A flat β-sheet poses an awkward chemical problem: a binder must cover its exposed hydrophobic side chains while accommodating the charged and polar groups among them. The target here, a PaaI family thioesterase from Streptomycetaceae, presents such strands beside a short loop.

The target sequence is: MTTAADDAAADETATDETAAVARVRETLERQALLTTLGVEVVEIARGRVVLDLPVRTEVTQQNGFVHAGAITTLADTAAGAAAQSLMPADRNVLSVEFKVNLLSPGVGERLRATATVVRAGRTITVVSAEVESVDGGARKPVALMQATMIAVDGR

The starting design, an 80-residue minibinder that meets the site with two helices, is: DDDDDEEVVDDAFDYLEWKIEQQFGLANGDDELSEDEAKYLANIVRTILAAMTEKERKAFLKKLKKSKNKAIKQVVYFLS

The two are predicted to dock like this:
Amino acid sequence: MTTAADDAAADETATDETAAVARVRETLERQALLTTLGVEVVEIARGRVVLDLPVRTEVTQQNGFVHAGAITTLADTAAGAAAQSLMPADRNVLSVEFKVNLLSPGVGERLRATATVVRAGRTITVVSAEVESVDGGARKPVALMQATMIAVDGR
Amino acid sequence: DDDDDEEVVDDAFDYLEWKIEQQFGLANGDDELSEDEAKYLANIVRTILAAMTEKERKAFLKKLKKSKNKAIKQVVYFLS
Repeated sequence: MTTAADDAAADETATDETAAVARVRETLERQALLTTLGVEVVEIARGRVVLDLPVRTEVTQQNGFVHAGAITTLADTAAGAAAQSLMPADRNVLSVEFKVNLLSPGVGERLRATATVVRAGRTITVVSAEVESVDGGARKPVALMQATMIAVDGR
Repeated sequence: DDDDDEEVVDDAFDYLEWKIEQQFGLANGDDELSEDEAKYLANIVRTILAAMTEKERKAFLKKLKKSKNKAIKQVVYFLS
């Protein structure tokens, strides 16, 4: 049983998280590349973002696997969104660098990138992103990314 | 206001030290980067500087130039 004070504190925290989630969602929706690729939002939380990429011919390379560029975009976008979710409202996010290791071909019904913040500072946020193929409930590792993001003044 | 600038600068500096240690295995400031490693880190620092206000940039550069860390000194050389 919570007290009124506990309920008020929980409400304020939930409202702050909701505003952060809305801001991240709006930023993702404004990215034309994500619309072009068909990227879908699965989860947005502070420090954690999950995005899906449905596997379609338009995102595959010549042998029918999801193009490494599409995998990279999915992971980078998830990482940027996870970093942004922890930044002040008046800041935008830019990628400083990332490294991606492609572990296996991108196949299945969809690819899922899960980005989790490793370290959040006033200026620099380091994010880990994992990409898995998803097919009928089965999951297989496709890629790993470590990304460094930087907070910039909004424009 | 001055405290905010110091927090920004300290975070960026801590990140740079962490990156040098973790990615290149250099600790205690005695080891040197290769020229390519120093140039790479200089590009990272330039990206960080571009995100800072003018006041923050000046403070960050000052902190970098005062460092006794050999790898950081190499990075500073390629910033000019």

All structures and binding outcomes here come from computer prediction, and none has been measured. Each step alters the working design, the best so far, and is judged against it.

Step 1 is Asp4→Glu, in a binder loop where the aspartate has no lasting contact with the target. The modelled interaction is about unchanged, so Asp4 stays. The variant cannot be placed reliably, leaving the glutamate's contacts unknown.

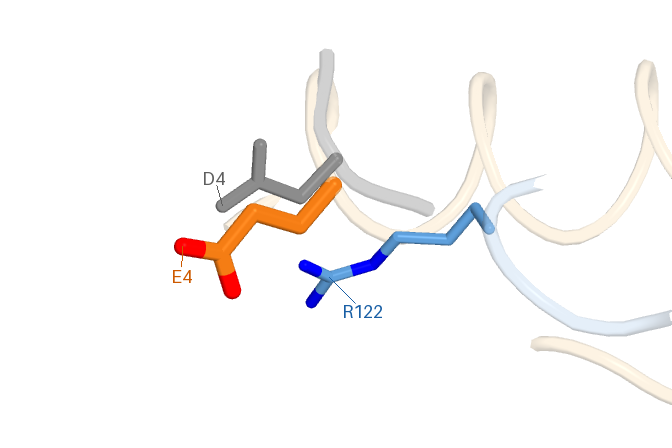
Asp4→Glu is shown near target Arg122, with the old side chain gray, the new one orange and the target blue. Only one of the repeated predictions is pictured each time, with dashes for its possible hydrogen bonds; only those that persist from model to model count as bonds in the text.

Step 2, Tyr15→Trp, changes a first-helix residue that lies against target Ile124, Val126 and Thr148 and hydrogen-bonds to Thr148. The modelled interaction gets stronger, and Trp15 enters the working design. Tryptophan rests on Ile124 and Thr148, here without the hydrogen bond. Its broader ring may cover this largely nonpolar patch better, though the contacts alone do not explain the gain.

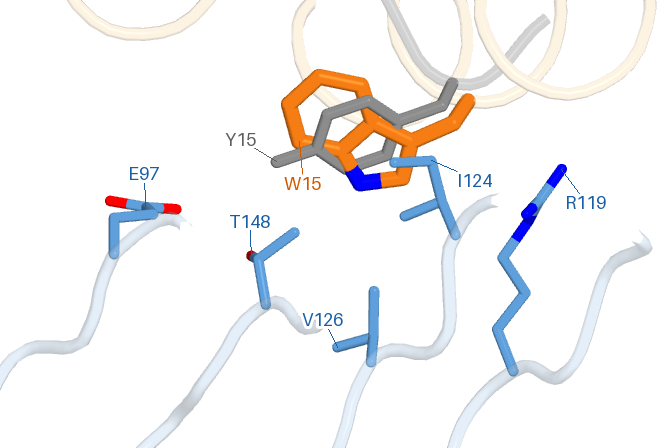
Tyr15→Trp is shown with target Glu97, Arg119, Ile124, Val126 and Thr148.

In step 3, Ala51→Gly removes a second-helix methyl group that touches target Ile150. This weakens the modelled interaction and is dropped. No dependable structure emerges, but glycine probably costs both nonpolar contact and helix stability.

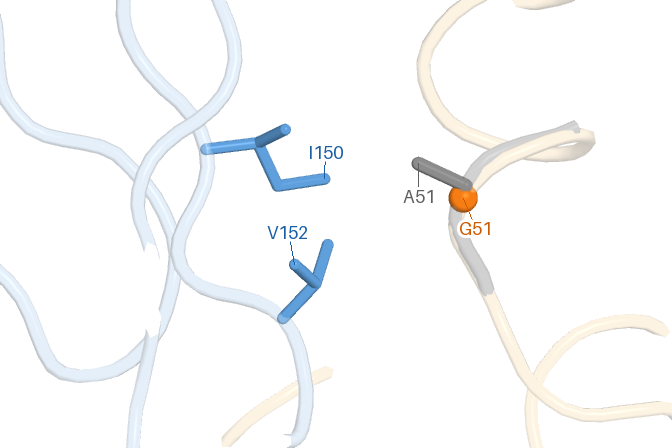
Ala51→Gly is overlaid on the earlier design's pose, beside target Ile150 and Val152.

Step 4 pairs Ala12→Gly with Ile44→Asp. Ala12, in the first helix, grazes target Ile124, while Ile44, in the second, leans on target Glu97. The modelled interaction becomes much weaker, and neither is kept. The new arrangement is uncertain. Aspartate could repel Glu97 and glycine could loosen its helix, but their effects cannot be separated.

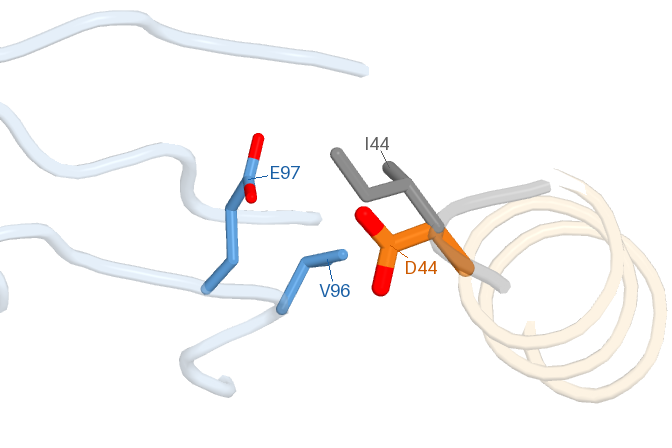
Ile44→Asp appears with target Val96 and Glu97.

Step 5 combines Lys19→Tyr and Ala51→Val. The first-helix lysine forms a salt bridge with target Glu97, and the alanine touches target Ile150. The modelled interaction holds about level, leaving the working design as it is. Tyr19 only brushes target Glu97, Gln146 and Thr148, whereas Val51 reaches target Leu94, Ile150 and Val152. Better hydrophobic packing may be offsetting a lost charge pair.

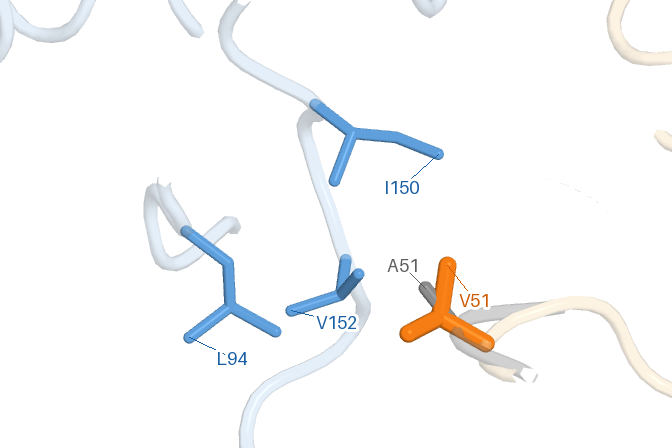
Ala51→Val appears with target Leu94, Ile150 and Val152.

Step 6 makes Glu7→Leu and Asp11→Ser in the first helix. Glu7 pairs with target Arg122. Asp11 forms a salt bridge with target Arg119, sits against the target loop from Gly121 to Thr123, and hydrogen-bonds to the backbone of Arg122, Thr123 and Ile124. A far weaker modelled interaction results, and both acids are retained. The variant has no trustworthy placement. A carboxylate can accept several backbone hydrogen bonds while pairing with arginine, which serine is unlikely to match, although losing Glu7 may also matter.

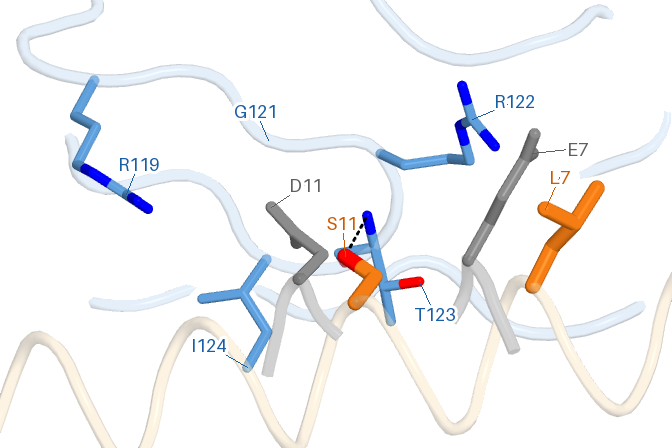
Asp11→Ser and Glu7→Leu are shown with target Arg119, Gly121, Arg122, Thr123 and Ile124.

Step 7 is Thr47→Val, where the second helix meets target Val96. The modelled interaction hardly moves, and Thr47 remains. Valine has nearly the same shape and makes the same contact, suggesting that the hydroxyl matters little.

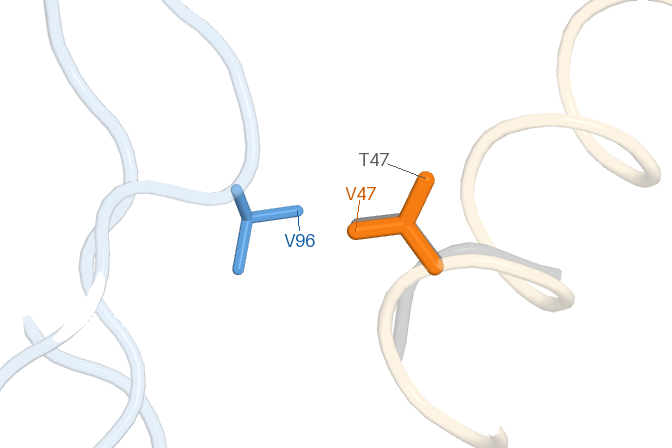
Thr47→Val is shown beside target Val96.

Step 8 brings Tyr40→His and Ile44→Ala to the second helix. Both old residues meet target Glu97, the tyrosine by a hydrogen bond and the isoleucine by packing. The modelled interaction strengthens, and both substitutions are carried forward. His40 keeps the hydrogen bond and also lies against Glu97, while Ala44 only skims target Val96 and Glu97. A backbone hydrogen bond between binder Val8 and target Thr123 disappears. Smaller side chains may fit around the glutamate more comfortably, but neither can be credited alone.

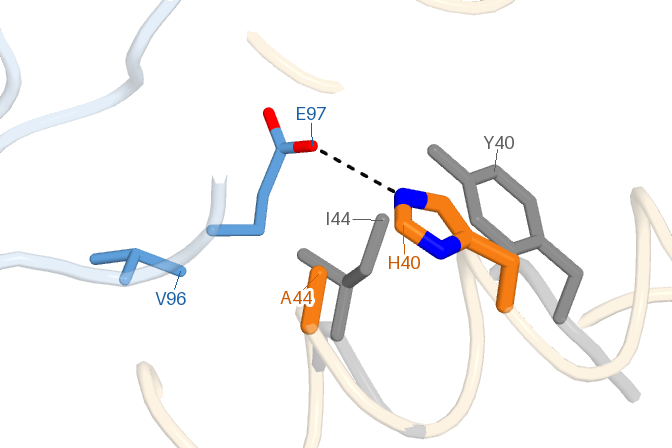
Tyr40→His and Ile44→Ala appear with target Val96 and Glu97.

Step 9 joins Gln22→Leu to Ile48→Leu. Gln22, in the first helix, has no regular partner on the target, while Ile48, in the second, nestles among target Val96, Ile124 and Ile150. The modelled interaction weakens sharply, and the pair is discarded. Without a reliable structure, the cause is open. The hydrophobic cluster may need isoleucine's particular branching, but Leu22 could share the blame.

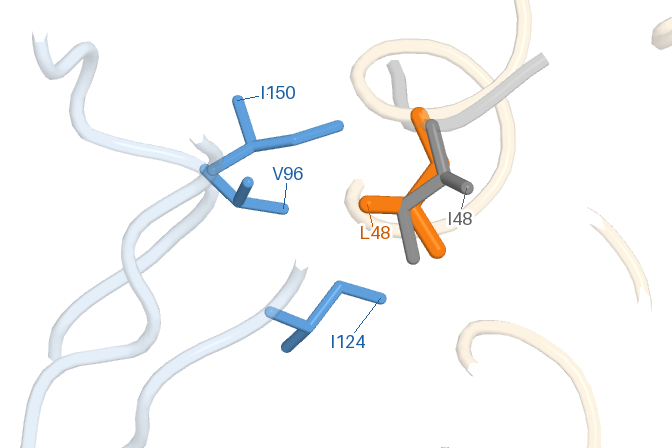
Ile48→Leu is shown among target Val96, Ile124 and Ile150.

Step 10, Ala27→Thr, alters a binder loop residue that does not engage the target. There is no appreciable change in the modelled interaction, so Ala27 stays. Threonine finds no partner either. Binder His40 loses its packing against target Glu97, apparently at little cost.

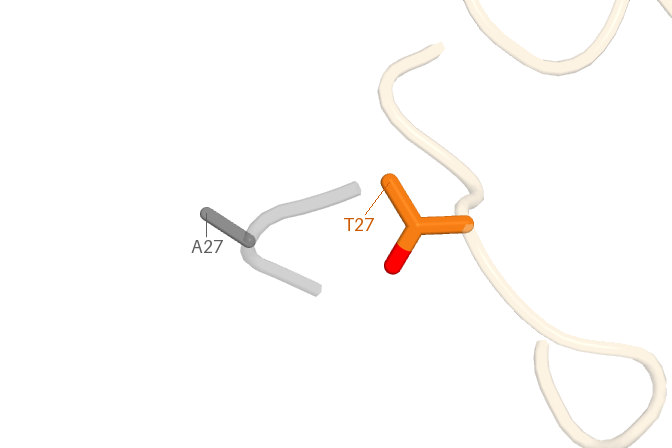
Ala27→Thr is shown with the old binder laid onto the new pose and no target residue near enough to draw.

In step 11, Lys19→Gln replaces the binder's salt-bridge partner for target Glu97. The modelled interaction gets much weaker, and lysine is retained. Glutamine's contacts cannot be assigned, but losing the positive charge is a plausible cause. That reading fits step 5 if Val51, or the tyrosine itself, compensates there.

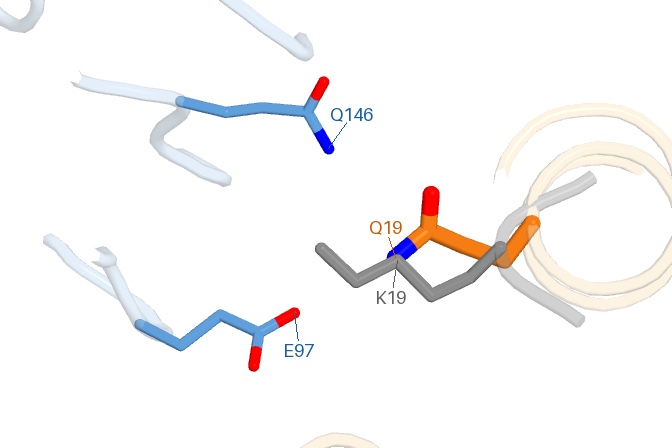
Lys19→Gln appears with target Glu97 and Gln146.

Step 12 tries Ala51→Tyr, at the methyl group touching target Ile150. The result is a stronger modelled interaction, and the working design takes Tyr51. Its side chain spans target Leu94, Ile150 and Val152. Across glycine, alanine and tyrosine, greater coverage of this hydrophobic patch seems to help. Valine reaches the same residues in step 5, though its own effect is not isolated.

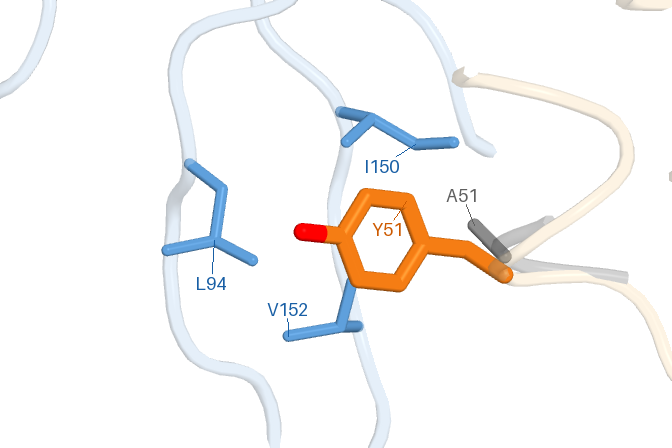
Ala51→Tyr is shown with target Leu94, Ile150 and Val152.

Step 13 combines Asp4→Glu with Gln23→Thr. In the current working design, Asp4 lies against target Arg122 and forms a salt bridge with it, while first-helix Gln23 just reaches target Gln146. The modelled interaction grows much stronger, and both substitutions are adopted. Glu4 has no persistent target contact. Thr23 packs against Gln146 and hydrogen-bonds to it, and binder Lys19 gains a hydrogen bond to Gln146 too. This polar network is the likelier explanation, since Asp4→Glu alone changes little in step 1, albeit in a different background.

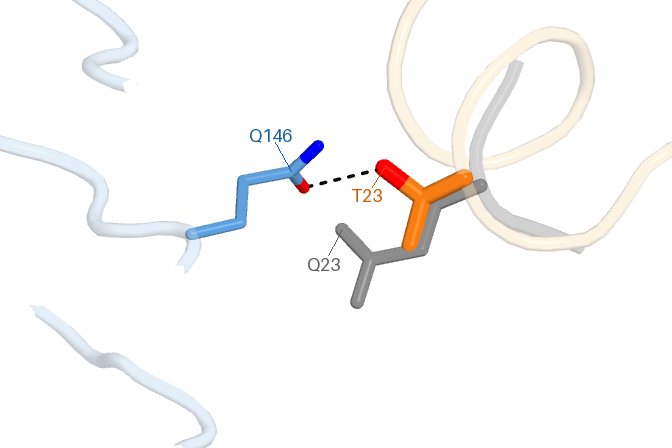
Gln23→Thr appears beside target Gln146.

Step 14 makes Lys19→Met and Met52→Tyr. Lys19 now links target Glu97 and Gln146, while Met52, in a binder loop, has no settled contact. The modelled interaction turns weaker, so neither is adopted. Met19 makes only glancing contact with target Glu97, Gln146 and Thr148, as does Tyr52 with target Ile124 and Ile150. Methionine cannot replace lysine's polar bonds, but the tyrosine could also account for the decline.

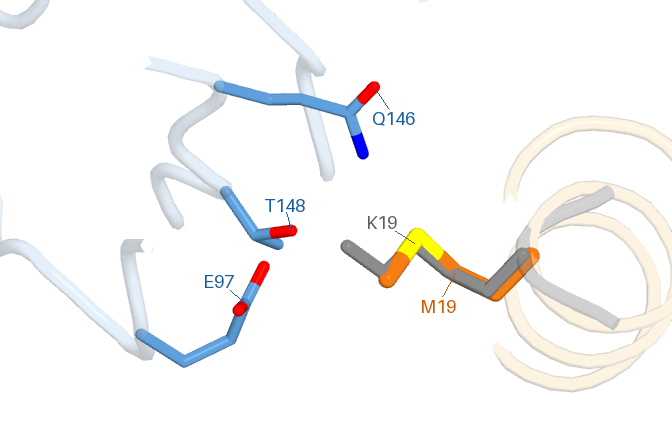
Lys19→Met is shown with target Glu97, Gln146 and Thr148.

Step 15 repeats Thr47→Val, with the threonine still against target Val96. The modelled interaction is again about the same, and Thr47 stays. Valine preserves the contact, consistent with shape counting for more than polarity here.

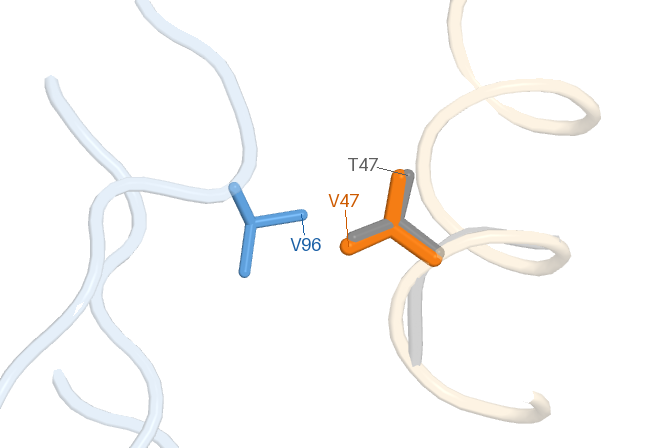
Thr47→Val appears next to target Val96.

Step 16 applies Met52→Tyr alone, at the loop methionine that lacks a consistent target partner. The modelled interaction weakens, and Met52 is kept. Tyr52 grazes target Ile150, and binder Val8 gains contact with target Thr123, neither of which explains the loss. The result does mean that the decline in step 14 cannot simply be assigned to Met19.

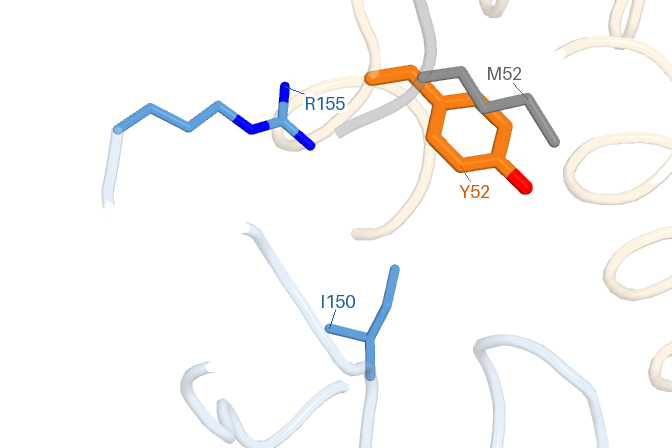
Met52→Tyr is shown with target Ile150 and Arg155.

The best design overall comes from step 13, with a much stronger modelled interaction than the start and a confidently predicted interface. It carries Asp4→Glu, Tyr15→Trp, Gln23→Thr, Tyr40→His, Ile44→Ala and Ala51→Tyr.

Its sequence is: DDDEDEEVVDDAFDWLEWKIEQTFGLANGDDELSEDEAKHLANAVRTILAYMTEKERKAFLKKLKKSKNKAIKQVVYFLS

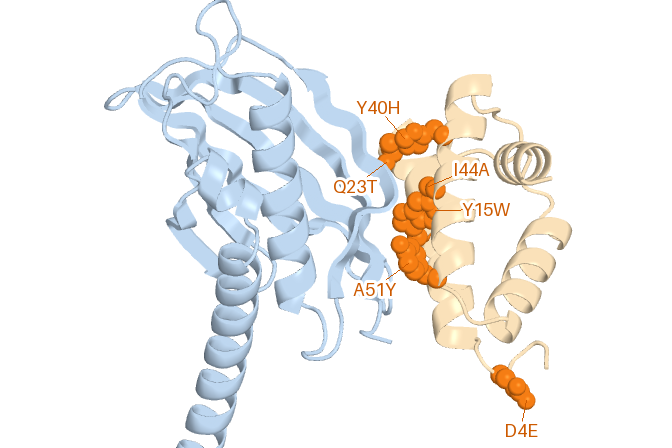
The whole final complex shows the target in pale blue and the binder in pale orange, with side chains that differ from the start as orange spheres.

The predictions favor a binder that matches each part of this site. At the target loop, they favor acids at binder positions 7 and 11, paired with target Arg122 and Arg119, with Asp11 also holding the backbone. Over the strands, they favor broad nonpolar surfaces: Trp15 on target Ile124 and Thr148, Ile48 among target Val96, Ile124 and Ile150, and Tyr51 across target Leu94, Ile150 and Val152. In the final model, Trp15 also hydrogen-bonds to Thr148, and binder Trp18, never varied, covers target Val118, Arg119, Val126 and Gln146. Around target Glu97 and Gln146, the favored partners are a positive Lys19 and hydrogen-bonding Thr23 and His40, alongside a small Ala44. Binder position 47 accepts threonine or valine.

The predictions disfavor glycine at binder position 51, glutamine at 19 and tyrosine at 52. On evidence from paired substitutions only, they also argue against removing the acids at 7 and 11, placing an acid at 44 with glycine at 12, and putting leucines at 22 and 48.